Mutating an antibody Fv against a Chloroflexota cupin

The target was a cupin from Chloroflexota: MPAEAVHTRHQPGTSRPTDDALETLIRAEGVEPHWWSNTGGDRYQLHQHSYHKVLYCAAGSVTFQLPGSGEQILLRPGDRLDLPPGIGHTAFVGRDGVRCVEGWVP

The starting Fv, numbered sequentially along each chain: VH: QVQLQQSGAELVRPGTSVKVSCKASGYTFTDNTIQWIKQRPGQGLEWIGVIYPGNDLTDYNANFKGKATLTADKSSSIVYMQLSSLTSDDSAVYFCARPLSEKTFYLAYWGQGTTLTVSS VL: DVVMTQTPLSLPVSLGDQASISCSSSQSLELYEDVTALHWYLQKPGQSPKLLIYKVSNRDSGVPDRFSGSGSGTYFTLKISRVEAEDLGVYFCSQDLQVQRTFGGGTKLEIK

Backbone model:
């Protein structure tokens, strides 16, 4: 089931979606985009969500860490991450900060 | 001001269980994790585990799976650590601690410690 | 698990001496791009550990400038330029690359 598996998709190295393109991709999931940004070196403490998070990196970088599997997932501009409900994760933000857009799929 | 106030010292018998509390104040309880650390006499520090009170997500050091159970009571802003099947190896001081902010990992706020003595 | 090795275990000093404590890790403590997950704590007798230095070299609020941290990768050093009585206690290095953190075995700074 897609909601039970962490999934990533990397943007081709020769193109980056615009903010409008990323919002379109989020709305295609049937949900509204929510933008956020963080300062370089920020770390999100362990948490989880009750929804399926669809996340795109728009600028900068962020790395997600999954303590259950030990997996680390770097997102650069254009990259997508799918976090199923109930997947515990932490994250750290690259030195130049990050700007992301996400959708909360029920 | 952020404070972590721990329950008092415990003297217990082997084979029993004990529940240590850590009362948090001075911040929004559900916005930060609470970590637990063990220190045996004359020994270093060993991480036990973490709880995120926002939705009770926990993670444990493999050495403490089955030994320690972390829970949170959002109405009182208290985190509990239950230690089961106590042996003399569980005699230690136990600390709760919290990162500086929701965007950091390093532990800036520490409880005063709870001494546990397991004695027949 | 990331193993942290601290030397020396005991460091007897006279007041006013320079002190140096080493910490090594079984793997690099670098997070992405110049962020290093290495911190130092001081535990004075009868007290809880207190944060001293975070991210290798940043002193916590109120920590005197006689404390300095340095290093990268897998090897780190804490220095005290002129030891004072209030500096006595046990120093721990710690890594938090991921959720599970680990600590060095501690270095007891004590008077000769």
């Amino acid at each position: 089931m897609p909601a039970e598996a962490v999934h990533t998709r990397h943007q081709p190295g020769t193109s980056r979606p615009t903010d409008d393109a990323l919002e379109t991709l989020i709305r295609a999931e049937g949900v509204e985009p929510h933008w956020w940004s963080n300062t370089g070196g920020d770390r999100y403490q362990l948490h989880q969500h009750s929804y399926h998070k669809v996340l795109y990196c728009a600028a900068g970088s962020v790395t997600f860490q999954l303590p259950g599997s030990g997996e680390q997932i770097l997102l650069r501009p254009g990259d997508r991450l799918d976090l199923p409900p109930g997947i515990g994760h932490t994250a750290f933000v690259g030195r130049d900060g990050v700007r992301c857009v996400e959708g909360w799929v029920p | 001001q952020v404070q972590l106030q721990q329950s008092g010292a415990e003297l217990v018998r082997p084979g029993t269980s004990v529940k240590v509390s850590c009362k948090a104040s001075g911040y929004t309880f559900t916005d930060n994790t609470i970590q637990w650390i063990k220190q045996r006499p004359g020994q270093g520090l060993e991480w036990i585990g973490v709880i995120y009170p926002g939705n009770d997500l926990t993670d444990y050091n493999a050495n403490f799976k089955g030994k320690a159970t972390l829970t949170a009571d959002k109405s009182s802003s208290i985190v509990y650590m239950q230690l089961s099947s106590l042996t003399s190896d569980d005699s230690a001081v136990y600390f709760c601690a919290r990162p500086l902010s929701e965007k950091t990992f390093y532990l800036a706020y520490w409880g005063q410690g709870t001494t546990l003595t397991v004695s027949s | 698990d990331v193993v942290m090795t601290q030397t020396p275990l005991s460091l007897p000093v006279s007041l006013g001496d320079q002190a140096s404590i080493s910490c090594s890790s079984s793997q690099s403590l670098e997070l992405y791009e110049d962020v290093t997950a290495l911190h130092w704590y001081l535990q004075k007798p009868g007290q809880s550990p207190k944060l001293l230095i975070y991210k290798v070299s940043n002193r916590d609020s109120g920590v005197p400038d006689r404390f300095s941290g340095s290093g990268s990768g897998t090897y780190f050093t804490l220095k005290i330029s002129r030891v004072e009585a209030e500096d006595l206690g046990v120093y721990f290095c710690s890594q938090d690359l991921q959720v599970q953190r680990t600590f060095g075995g501690g270095t007891k700074l004590e008077i000769k």

All structures and binding effects here are model predictions, and none was measured in an experiment.

The first candidate combined heavy N55D and light V35L. If I had to sum up the prediction in a word, it'd be better. In CDR-H2, heavy D55 kept the asparagine's hydrogen bond to the backbone of target Q48. In CDR-L1, light V35 had only grazed target G41, whereas the longer leucine rested against target G41 and F92. Nearby, light Y32 gained hydrogen bonds to the backbone of target G41, V93 and R95. A snugger light-chain loop was a plausible explanation, though neither mutation was tried alone. This became the template, the best design so far and the base for further mutations.

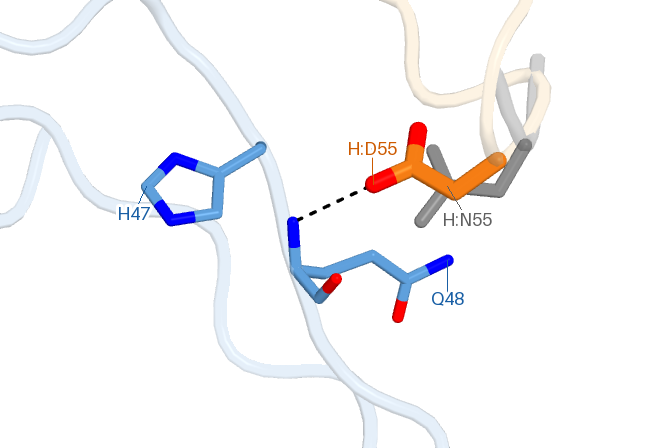
Heavy N55D near target H47 and Q48, with the old side chain gray, the new one orange and target residues blue. Each close-up shows one of several predicted models, with close polar atoms joined by dashes; some don't hold up in repeat predictions, and the text doesn't count them.

Next came light Y32T and L35W. With these in place, the target was predicted to be engaged far worse than by the template. The short threonine still touched target F92 but lost the tyrosine's backbone hydrogen bonds and its packing with target G94 and R95. The tryptophan lay over target G40 and G41, giving up F92. Lost reach at one position and excess bulk at the other could both have mattered. The pair was dropped.

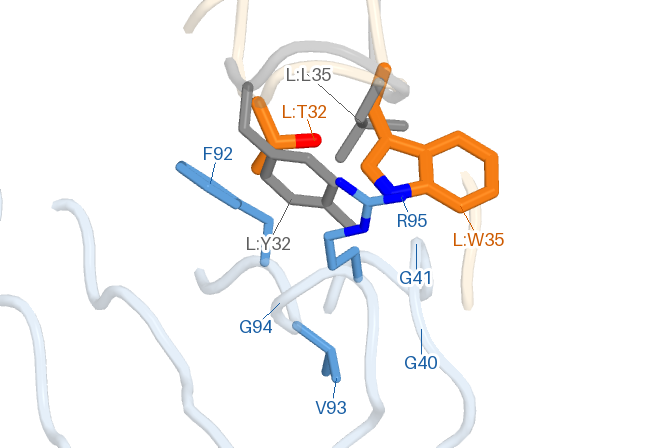
Light Y32T and L35W beside target G40, G41 and F92 through R95.

Predicted binding after heavy K103D was weaker. This CDR-H3 residue lay against target D42 and formed a backbone-to-backbone hydrogen bond with target R43. Aspartate preserved both contacts but put a negative charge next to D42, so repulsion was the likely cost. Bonds to target Q45 also shifted, with heavy T104 gaining one while heavy N32 and the T33 backbone lost theirs. Lysine stayed in the template.

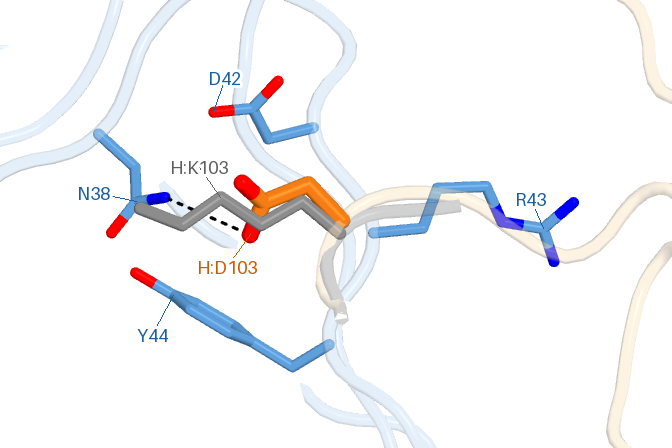
Heavy K103D with target N38, D42, R43 and Y44.

Heavy D59G with heavy P99F appeared to have little effect on modelled binding. Heavy D59 had been at the fringe, brushing target L46 and P67, so glycine had little to lose. Heavy F99 sat against target Q45 as proline had, while heavy F105 lost contact with target Y44 and Q45. The added ring seemed to buy nothing overall, and neither mutation was kept.

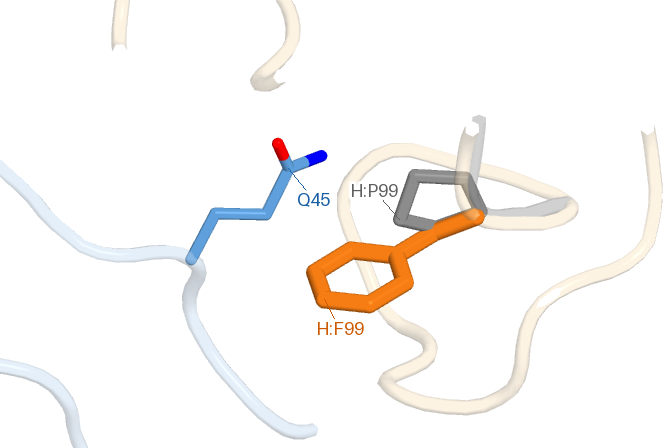
Heavy P99F next to target Q45.

For heavy N32F plus light Y32D, my one-word summary of the prediction would be neutral. In CDR-H1, phenylalanine could not make the asparagine's hydrogen bond to target Q45. Light D32 lost much of the tyrosine's network but retained contact with target F92 and the bond to the R95 backbone, and light E33 settled against R95. An acid near that arginine may have offset the losses. The template stayed as it was.

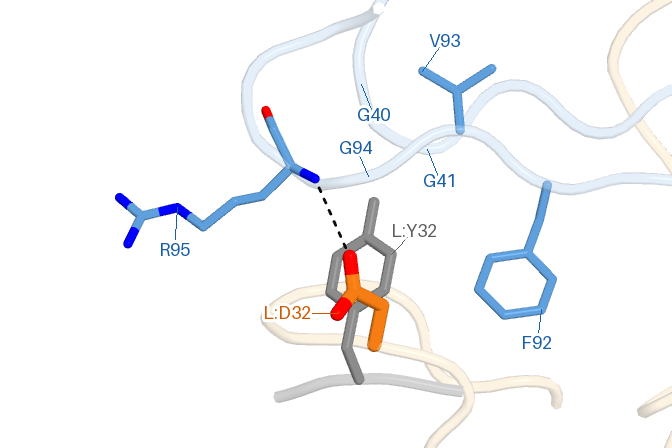
Light Y32D among target G40, G41 and F92 through R95.

With light L31I and Y32L in place, computed engagement of the target was far worse than the template's. Light I31 touched target R43 and F92 just as leucine had. Light L32 reached target F92 and G94, but its side chain could not hydrogen bond, and the links to the target backbone disappeared. Light L35 also slipped from target F92 toward R43. Like threonine, and unlike the tolerated aspartate, leucine lost the bond to target R95. That suggested the polar contact mattered, although each had a partner mutation. Both changes were discarded.

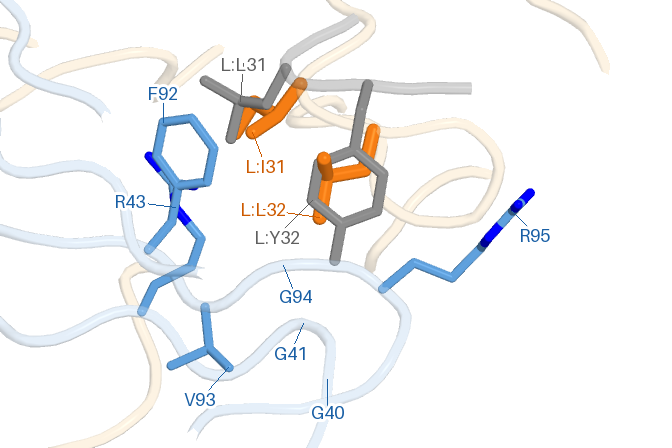
Light L31I and Y32L with target G41, R43 and F92 through R95.

Binding after heavy L57V was predicted to be stronger. The smaller valine covered the same target stretch, L46, H47 and Q48, while heavy D55 gained contact with target H47 and light Y32 with target V93. Trimming the side chain may have let CDR-H2 sit closer to the target loop. This single mutation entered the template.

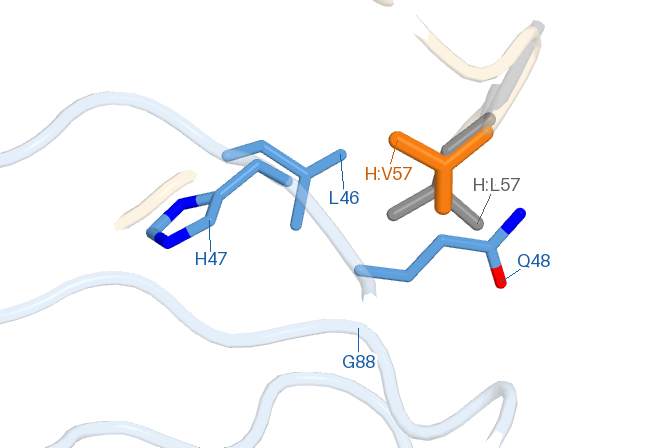
Heavy L57V against target L46, H47 and Q48.

Light D96Y appeared to impair predicted binding severely. In CDR-L3, the aspartate had formed a salt bridge with target R43 and bonded to it through its own backbone too. The tyrosine variant could not be placed reliably on the target, so its contacts were unknown. Losing the charge, adding bulk or both could have been responsible. Aspartate was retained.

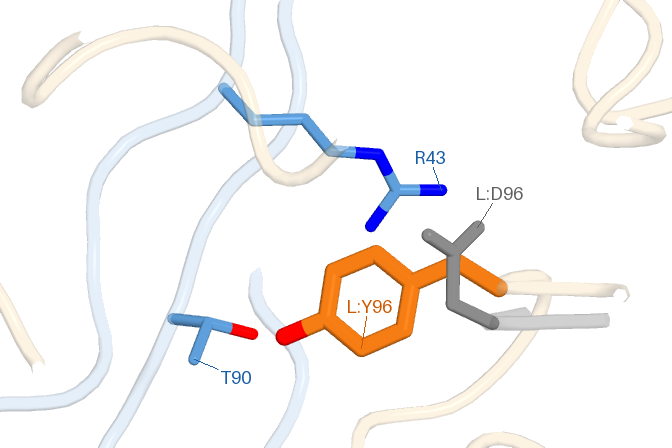
Light D96Y near target R43 and T90.

Summed up in a word, the prediction for heavy Y52N with heavy K103F was better. Heavy Y52 had leaned on target H47, whereas asparagine hydrogen bonded to the backbone of target L46. Heavy F103 kept the backbone pairing with target R43 and the contact with D42, and extended onto N38 and Y44. The backbone of heavy T104 also bonded to target Q45. A small polar group suited to exposed backbone and a ring covering more surface were both plausible gains, and I could not separate them. Both joined the template.

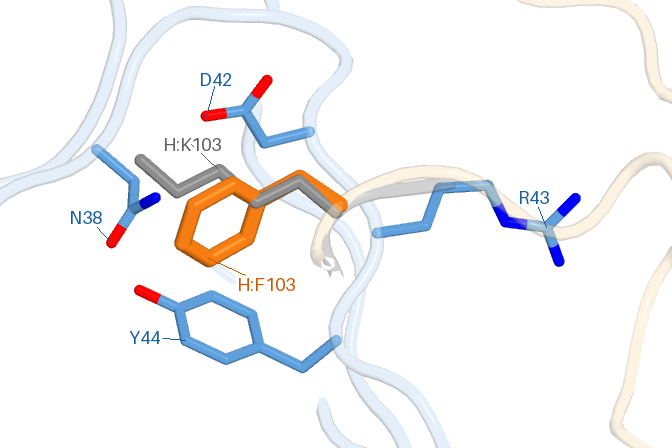
Heavy K103F alongside target N38, D42, R43 and Y44.

With heavy N52V and F105D in place, the target was expected to be engaged far worse than by the template. Valine touched target L46 but lost the bond to its backbone, and heavy D55 and V57 both came off target H47. Heavy F105 had spanned target R43, Y44, Q45 and T90, while aspartate reached only R43, with a new salt bridge. That bridge evidently did not make up for the combined changes, and the candidate was set aside.

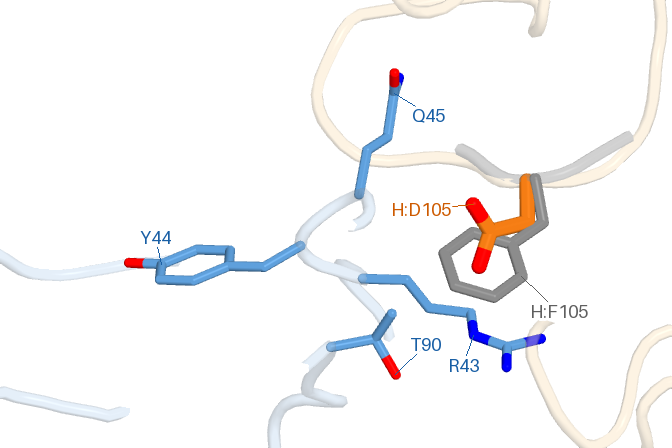
Heavy F105D facing target R43, Y44, Q45 and T90.

Modelled binding after light L35F and V99I was weaker. Light F35 exchanged target F92 for R43, and light Y32 lost its bonds to the backbone of target V93 and R95. In CDR-L3, light I99 kept target P67 but traded L46 for T90. As with tryptophan, an aromatic at light 35 came with a disturbed CDR-L1, hinting that leucine was about the size that fit. Neither mutation was carried forward.

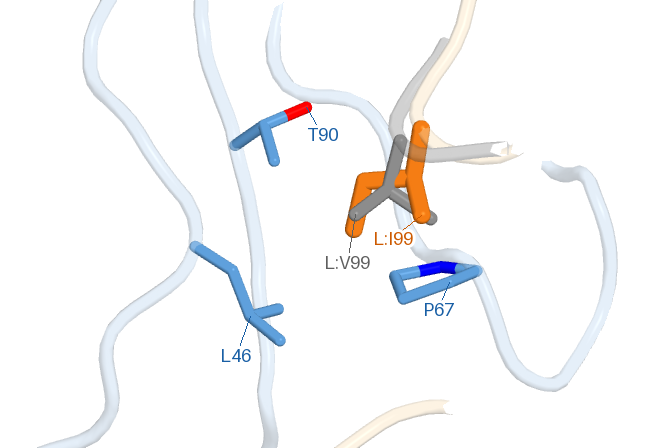
Light V99I with target L46, P67 and T90.

Heavy F105T with light D34G appeared to leave predicted binding about the same. Threonine gave up the ring's broad coverage but hydrogen bonded to target R43. Glycine removed a salt bridge to target R95, while the backbone of light E33 gained a bond to that arginine. The contacts did not fully explain such tolerance. Since the ring was expendable here, its loss alone seemed an unlikely cause of the F105D pair's decline, leaving the added charge or heavy N52V as suspects. The template was unchanged.

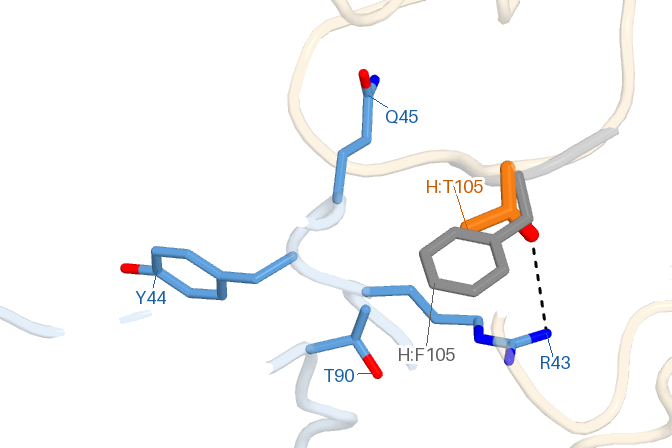
Heavy F105T beside target R43, Y44, Q45 and T90.

My word for the computed result of heavy P99K and light Q98L would be worse. Light L98 turned a glancing contact with target Q65 into firmer packing. Heavy K99 hydrogen bonded to target Q45, as did the backbone of heavy D31, but the bonds to Q45 from heavy N32, the T33 side chain and the S101 backbone were lost. Phenylalanine had been tolerated at heavy 99, so disruption of that network seemed a likelier problem than size. The pair was not kept.

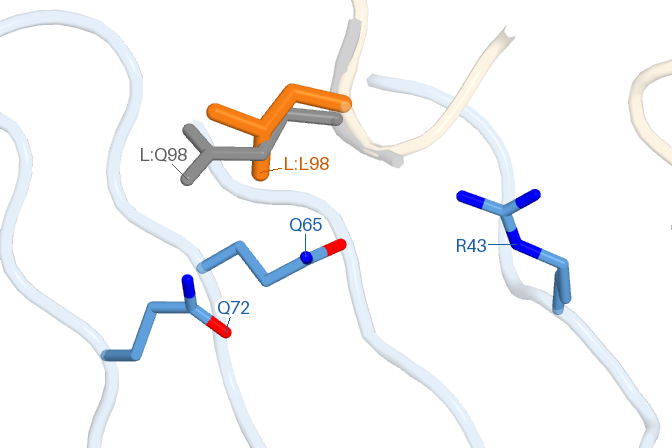
Light Q98L near target R43, Q65 and Q72.

With heavy N52Y and V57L in place, both returns to starting residues, the target was predicted to be engaged worse than by the template. Tyrosine went back to target H47, forfeiting the bond to the L46 backbone, and leucine covered the same residues as valine. Heavy D55 lost its contact with target H47 and its backbone bond to Q48. This fit a preference for compact side chains in CDR-H2, though the effect of heavy 52 was not isolated. The template kept N52 and V57.

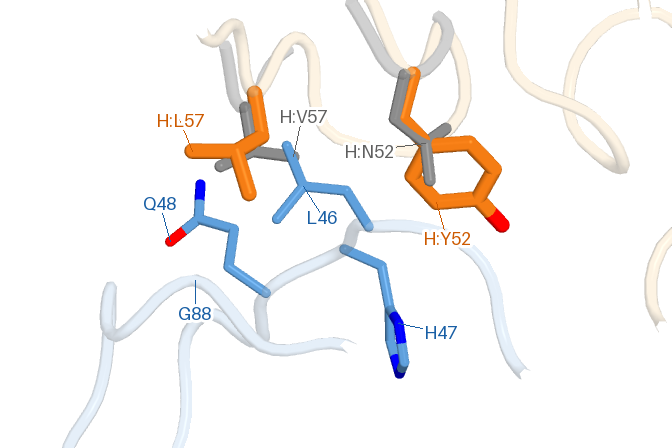
Heavy N52Y and V57L by target L46, H47 and Q48.

Predicted binding after light D96G was far weaker. Glycine kept the backbone bond to target R43 but lost the salt bridge. Farther away, heavy N32 and T33 lost bonds to target Q45, and heavy F105 left target Y44. Since both tiny glycine and bulky tyrosine fared poorly, the missing carboxylate was the simplest shared explanation. Light D96 stayed.

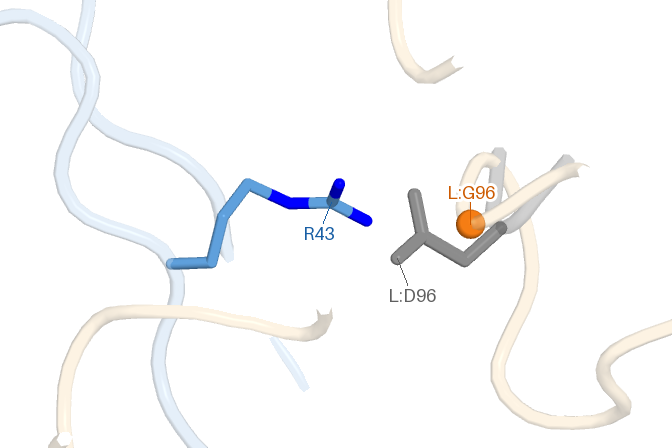
Light D96G opposite target R43.

The best design overall carried heavy Y52N, N55D, L57V and K103F with light V35L. It was predicted to bind far better than the start, with a confidently modelled interface.

Its sequence was: VH: QVQLQQSGAELVRPGTSVKVSCKASGYTFTDNTIQWIKQRPGQGLEWIGVINPGDDVTDYNANFKGKATLTADKSSSIVYMQLSSLTSDDSAVYFCARPLSEFTFYLAYWGQGTTLTVSS VL: DVVMTQTPLSLPVSLGDQASISCSSSQSLELYEDLTALHWYLQKPGQSPKLLIYKVSNRDSGVPDRFSGSGSGTYFTLKISRVEAEDLGVYFCSQDLQVQRTFGGGTKLEIK

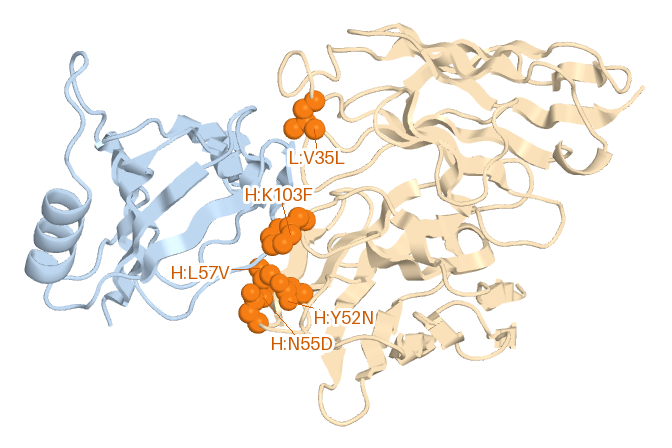
The final complex, with the target pale blue, the binder pale orange and side chains that differ from the start shown as orange spheres.

Most clearly, the predictions favored an acid at light 96, paired with target R43. They also favored preserving the hydrogen bonds around target Q45 from heavy T33 and the CDR-H3 backbone. Along target L46 to Q48, they preferred compact residues, with valine at heavy 57 and, less certainly, asparagine at heavy 52. Phenylalanine suited heavy 103, over target N38, D42 and Y44. Near target G41 and F92 to R95, they favored leucine at light 35 and a light 32 side chain able to reach and bond with the target backbone, with tyrosine retained and aspartate tolerated. Heavy 59, heavy 105 and light 34 allowed some substitution. The clearest things to avoid were removing the light D96 charge and placing an acid at heavy 103, beside target D42. On weaker evidence from paired mutations, the predictions also disfavored aromatics at light 35, threonine or leucine at light 32, lysine at heavy 99, and heavy V52 together with D105.